Designing a minibinder for human mitochondrial thymidine kinase 2

The starting design is a 69-residue, three-helix binder modelled against human mitochondrial thymidine kinase 2.

Target: VQRRAWPPDKEQEKEKKSVICVEGNIASGKTTCLEFFSNATDVEVLTEPVSKWRNVRGHNPLGLMYHDASRWGLTLQTYVQLTMLDRHTRPQVSSVRLMERSIHSARYIFVENLYRSGKMPEVDYVVLSEWFDWILRNMDVSVDLIVYLRTNPETCYQRLKKRCREEEKVIPLEYLEAIHHLHEEWLIKGSLFPMAAPVLVIEADHHMERMLELFEQNRDRILTPENRKHCP

Starting binder: QLTEAQKERDRKIFKEGQELAAELDEEGPSEESMKKAKRLIENWQKLEDEEMASDLFWILIYIVEKANQ

This is the structural model for those sequences.
Amino acid sequence: VQRRAWPPDKEQEKEKKSVICVEGNIASGKTTCLEFFSNATDVEVLTEPVSKWRNVRGHNPLGLMYHDASRWGLTLQTYVQLTMLDRHTRPQVSSVRLMERSIHSARYIFVENLYRSGKMPEVDYVVLSEWFDWILRNMDVSVDLIVYLRTNPETCYQRLKKRCREEEKVIPLEYLEAIHHLHEEWLIKGSLFPMAAPVLVIEADHHMERMLELFEQNRDRILTPENRKHCP
Amino acid sequence: QLTEAQKERDRKIFKEGQELAAELDEEGPSEESMKKAKRLIENWQKLEDEEMASDLFWILIYIVEKANQ
């Protein structure tokens, strides 16, 4: 009869295990960060479940959206949220869970972008938002630290050009700027959506060697459980 | 653990996605670009490189938005 009481998980302490999410734009260095820490003791790394998004028991929601984004956007977004929720709530054995993105970014970046582009009907956006708000209040999707790989859109653009050994045509800088703006509003300004956790900002405009140095310099901040933050 | 042939196929698919996104930005959708998008979405399902699959997902979202069905 009674679900989890408010506040959620107050009686369950999480100090011995932590959940860390790595956030950032396309080509911001998230994969490199996760790979760097994948060798650390007692750390489990969870990458984005893209394989689940491209094959849902034989169906490809993005393929459906190509035909009718307004009809099928909710379908994709609902499934993305489900797969991210699963990663937040599955039992944790390792002391640290390092996740690529989060259910929070699924709402604040992915859903928000689709809505602002005009491809999600307002009613779908509102219903998804209501569902997300309910999840936040009633389920344990808490995050102990967000590692924001803060990368200028121009840097992301240049990295995408280099990845294919092409000097020209890549995704427009304006799109990367739009995604960057959403991250900045959420993780730097905090003016649009709540920061779900403390945010460790890592300047990520550097080439590979320096980025690895920055990850090593921040190892303890990223992997060490936070001090108790609640003492009323 | 990917073969070199698989790596090269993945790189080609990723490159095609970026080129199509740029094409749509410059010229808008056409019957030809929509055929390219359909094929690209199918090939995206076959990508073995997880980083490329994740990044291409975002590029495909852009492509779908610009195709404006």

Helix 1 lies along the target's L160 to P172 stretch, and helix 2 meets target R54 and Y66. Helix 3 reaches the target's hydrophobic I26, W53 and F110. All structures and binding effects here come from computation, not experiment. Each mutant alters the baseline, the best binder so far.

1. Problem: Do E to N at position 19 and F to V at position 57 give the target a stronger partner? Solution: No, a weaker one is predicted. Binder F57 contacts target W53, L62, L76 and F110; valine gains V50 but loses L62 and L76, probably underfilling the pocket. Binder N19 adds a hydrogen bond to target E168.

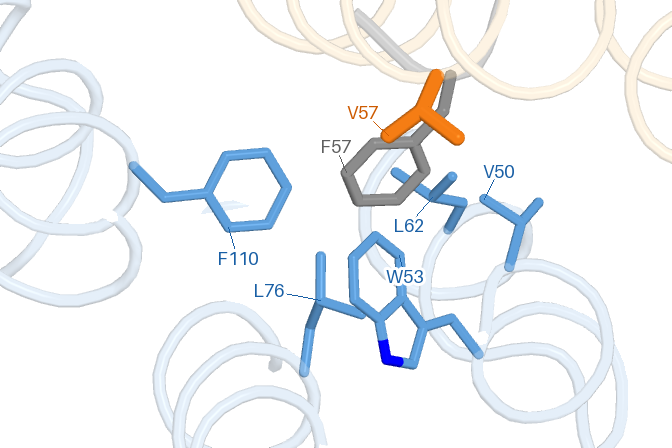
F to V at position 57, old side chain gray and new orange, with target W53, L62, L76 and F110 in blue. Only one of the repeated predictions is pictured each time, with dashes for its possible hydrogen bonds; the text counts only contacts that most of the models share.

2. Problem: Is the mutant with Q to E at position 45 and W to M at position 58 a downgrade? Solution: No, a predicted upgrade, and the new baseline. Binder E45 hydrogen-bonds to target N60 and rests against positively charged R54. Flexible M58 keeps target I26, F110 and I179, perhaps fitting more easily than tryptophan. Either mutation could be responsible.

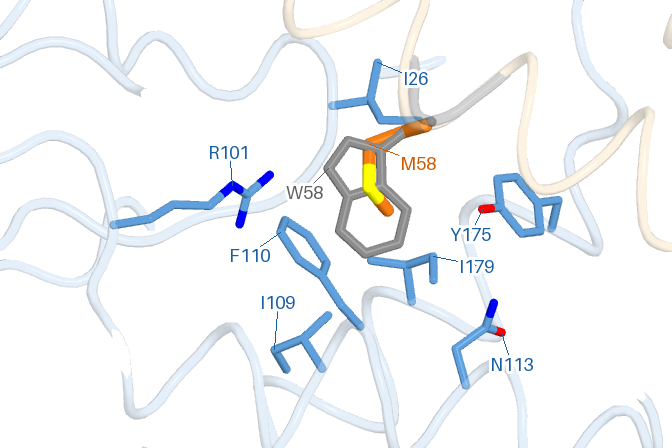
W to M at position 58, with target I26, F110, Y175 and I179.

3. Problem: How do E to H at position 50, F to I at position 57 and Q to D at position 69 look? Solution: Poor; predicted binding deteriorates. Binder H50 hydrogen-bonds to target E100 and binder D69 pairs with target K119, but isoleucine retains only target W53. Losing the ring again seems costly.

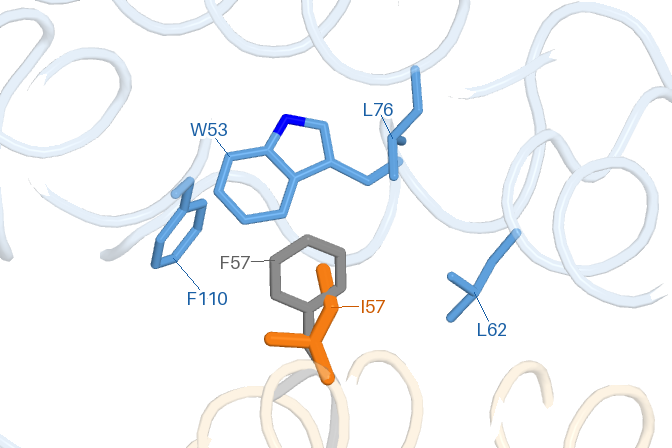
F to I at position 57, with target W53, L62, L76 and F110.

4. Problem: With Q to N at position 18 and V to I at position 64, is affinity lost or gained? Solution: Neither, as modelled. The shorter asparagine releases target L160 but keeps its hydrogen bond to the I171 backbone, while isoleucine adds target L62. The baseline stays.

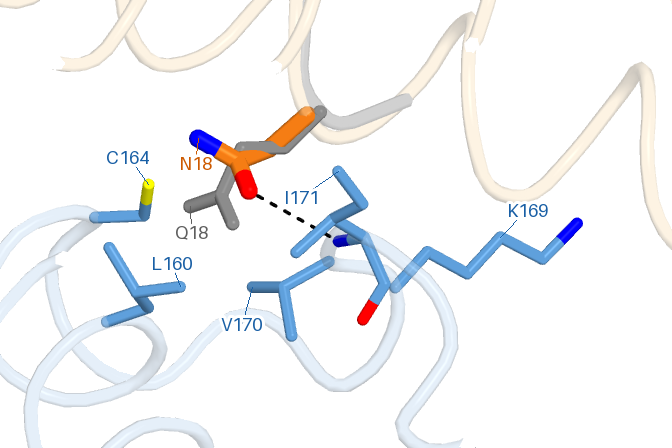
Q to N at position 18, with target L160, C164, V170 and I171.

5. Problem: Do Q to Y at position 18 and A to Y at position 53 make a stronger partner? Solution: No, a far weaker one is predicted. Binder Y18 trades hydrogen bonds to the target backbone at L160 and I171 for one at C164, while binder Y53 only grazes target V50. Helix 1 loses other packing, suggesting the added bulk displaces it.

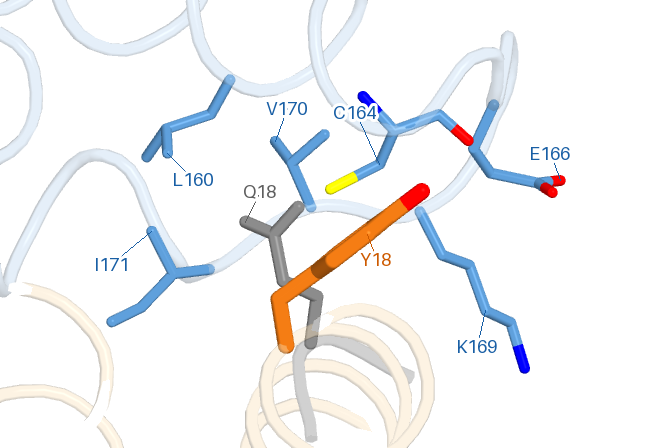
Q to Y at position 18, with target L160, C164 and I171.

6. Problem: Do E to W at position 26 and D to Y at position 55 amount to a downgrade? Solution: Yes, a large predicted one. The original acids form salt bridges with target K169 and R163, respectively, which neutral rings cannot replace. The mutant cannot be placed reliably, so this explanation is tentative.

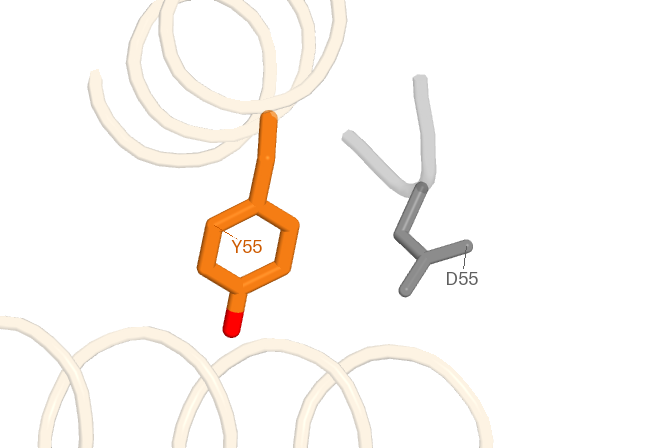
D to Y at position 55, with the old binder overlaid on the new pose.

7. Problem: How do Q to Y at position 18 and Y to L at position 62 look? Solution: Very poor; computed binding falls sharply. Binder Y18 packs widely, but leucine loses target I171 and P172, keeping only Y175. Binder M58 also loses its backbone hydrogen bond to target Y175. Either mutation may be at fault.

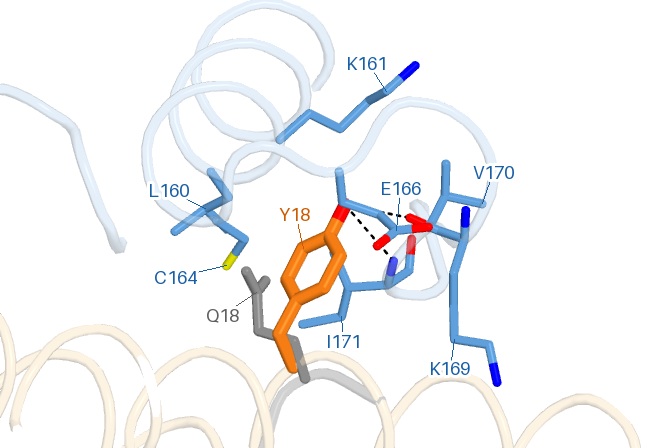
Q to Y at position 18, with target K161, C164, K169 and I171.

8. Problem: Do Q to N at position 18 and L to V at position 47 lose or gain affinity? Solution: They gain a little predicted affinity and enter the baseline. Asparagine again holds the target's I171 backbone, and valine preserves a backbone hydrogen bond to target R54. Binder E50 adds packing against target T47, but the contacts do not clearly explain the gain.

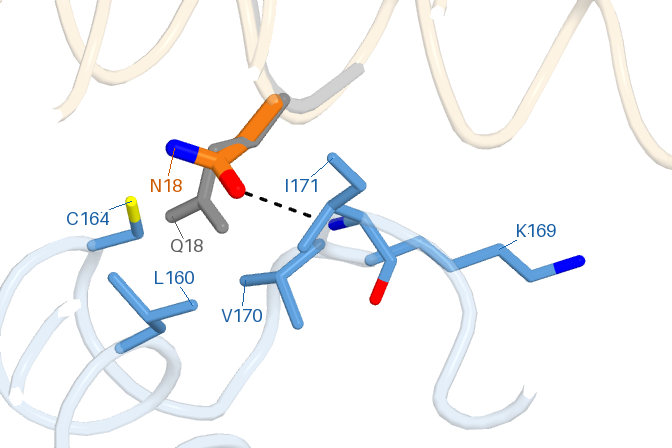
Q to N at position 18, with target C164, V170 and I171.

9. Problem: Do E to D at position 19, M to W at position 58 and E to Y at position 65 make a stronger partner? Solution: No, a slightly weaker one is expected. Aspartate sits near the target's like-charged E166, and tyrosine forfeits hydrogen bonds to target N113 and S117. Tryptophan reaches target E48 and W53, perhaps crowding binder F57, which loses target F110.

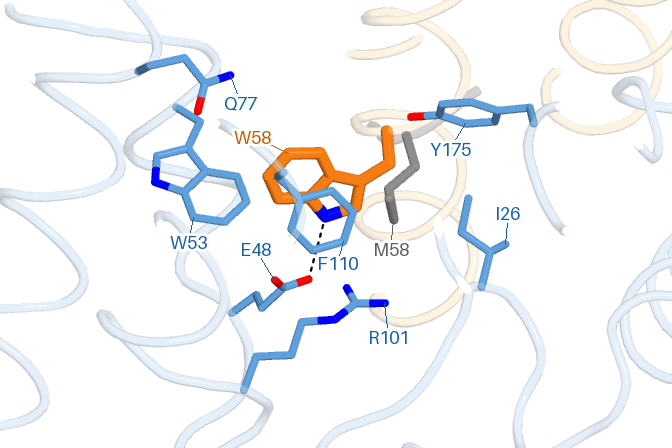
M to W at position 58, with target I26, E48, W53 and F110.

10. Problem: Should N to T at position 18 with M to I at position 58 be considered a downgrade? Solution: Yes, a predicted downgrade. Threonine loses the hydrogen bond to target I171, and position 58 loses target I179 and Y175. Side chains that branch near the backbone may lack the necessary reach.

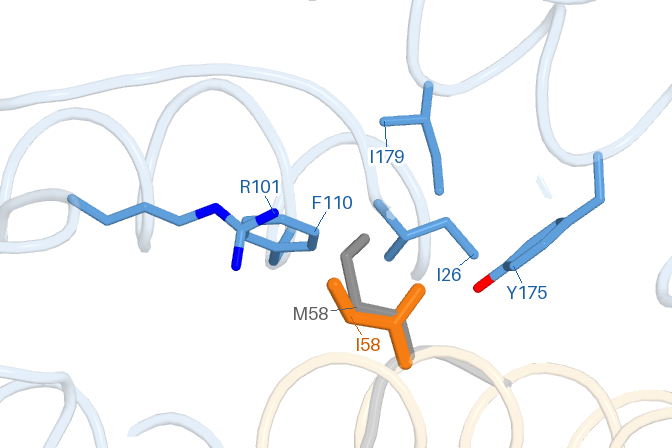
M to I at position 58, with target I26, F110, Y175 and I179.

11. Problem: How do V to E at position 47 and A to F at position 53 look? Solution: Very poor; modelled binding deteriorates greatly. Position 47 keeps its backbone bond to target R54, and phenylalanine merely brushes target V50. These contacts explain little, though mutant 5 also suggests that position 53 tolerates rings badly.

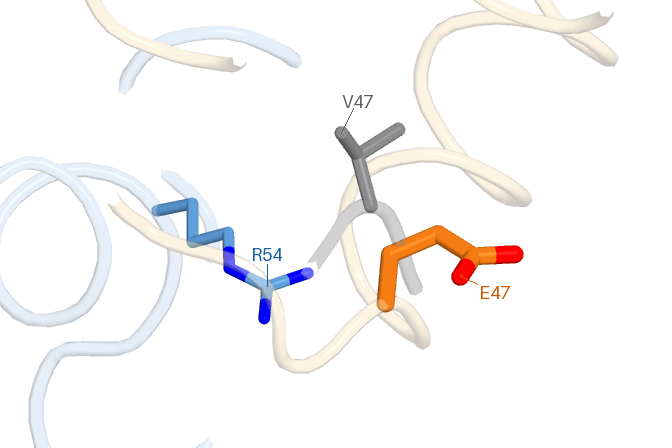
V to E at position 47, with target R54.

12. Problem: With K to E at position 38 and N to H at position 68, does affinity fall or rise? Solution: Neither, by prediction, so the baseline stands. Glutamate gains packing against target Y66, while histidine gives up hydrogen bonds to the target backbone at M65, Y66 and A69. The effects may cancel, or both may be small.

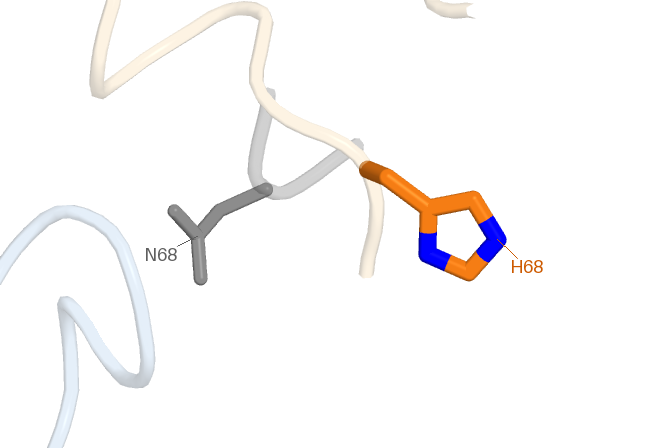
N to H at position 68, with the old binder overlaid on the new pose.

13. Problem: Do A to M at position 21 and M to D at position 52 give the target a stronger partner? Solution: No, a weaker one is predicted. Aspartate gains a salt bridge with target R163, but position 21 shifts from target I171 to P172, and binder N18 loses its hydrogen bond. The larger methionine may push this target loop away.

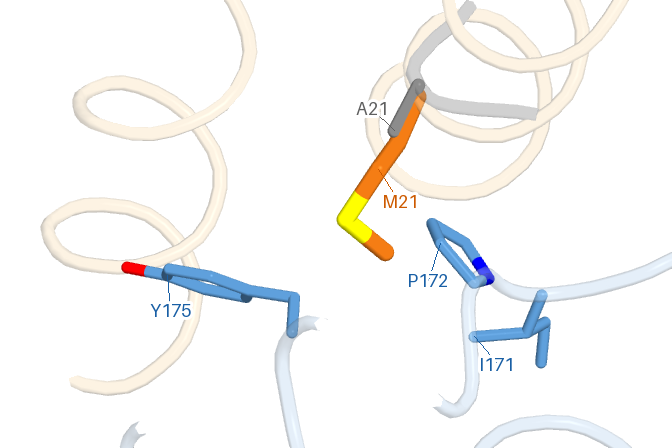
A to M at position 21, with target I171, P172 and Y175.

14. Problem: Are E to K at position 19, A to G at position 37 and E to L at position 65 a downgrade? Solution: No, a slight predicted upgrade, and the new baseline. Lysine touches target K169 and may relieve repulsion from target E168. Glycine largely releases target Y66, while leucine lies against target S117 and K119 without glutamate's hydrogen bonds. No mutation can be credited alone.

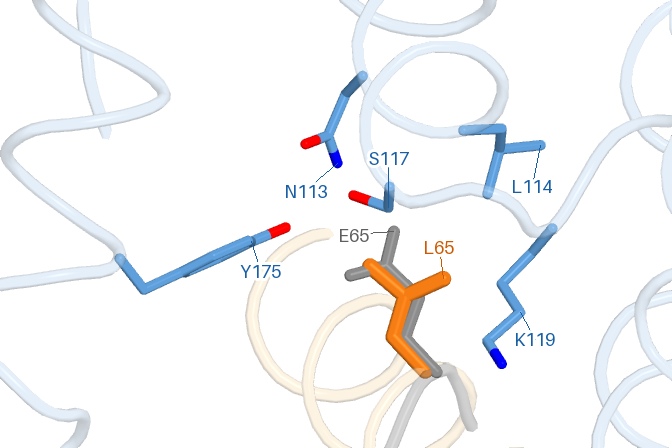
E to L at position 65, with target N113, L114, S117 and K119.

15. Problem: How do W to V at position 44 and V to L at position 64 look? Solution: Unremarkable, with predicted binding about unchanged and the baseline kept. Position 44 loses target V50 and L62 but retains its backbone bond to R54, which may matter more. Leucine meets the same target L62, M65 and Y66 as valine.

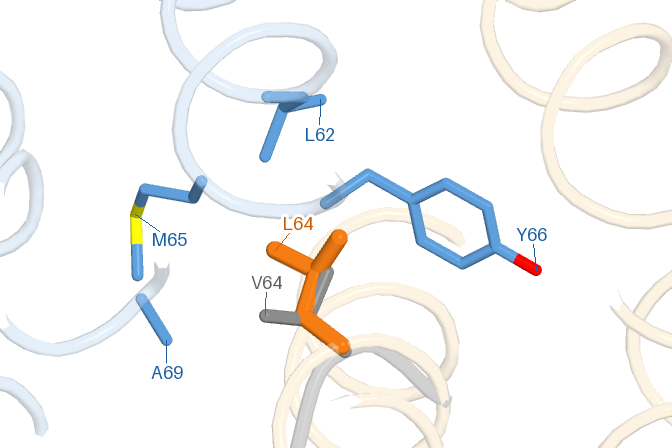
V to L at position 64, with target L62, M65 and Y66.

16. Problem: Do N to M at position 18, G to A at position 37 and L to A at position 60 lose or gain affinity? Solution: They lose predicted affinity. Binder A37 regains target Y66, but methionine lacks asparagine's hydrogen bond to target I171, and binder A60 scarcely reaches target L62. Either loss could outweigh the added packing.

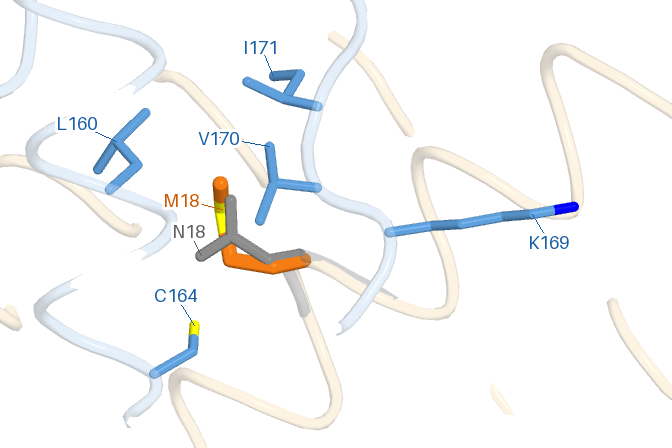
N to M at position 18, with target L160, C164, V170 and I171.

The best design is mutant 14, which also carries the mutations of mutants 2 and 8. It is predicted to bind far better than the start, with a confidently modelled interface.

Final binder: QLTEAQKERDRKIFKEGNKLAAELDEEGPSEESMKKGKRLIENWEKVEDEEMASDLFMILIYIVLKANQ

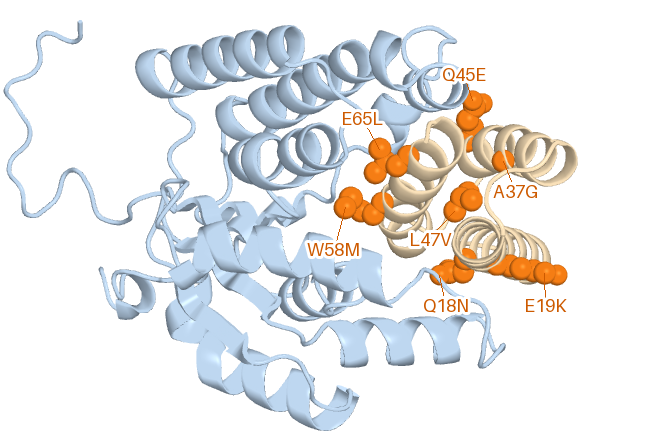
The final complex, target pale blue and binder pale orange, with side chains that differ from the start as orange spheres.

Because every mutant combines mutations, preferences at single positions are inferences. The predictions favor a hydrophobic center on binder helix 3: aromatic F57 against target W53, L62, L76 and F110, flexible M58 reaching target I179, leucine at position 60 and tyrosine at position 62. Around it, they favor an amide at position 18 bonding to the target's I171 backbone, and acids at positions 45 and 55 beside target R54 and R163. Binder positions 44 and 64 appear to tolerate other hydrophobic side chains. The predictions discourage rings at positions 18 and 53, extra bulk at 21, smaller side chains at 57, and replacing the acids at 26 and 55 together with aromatics.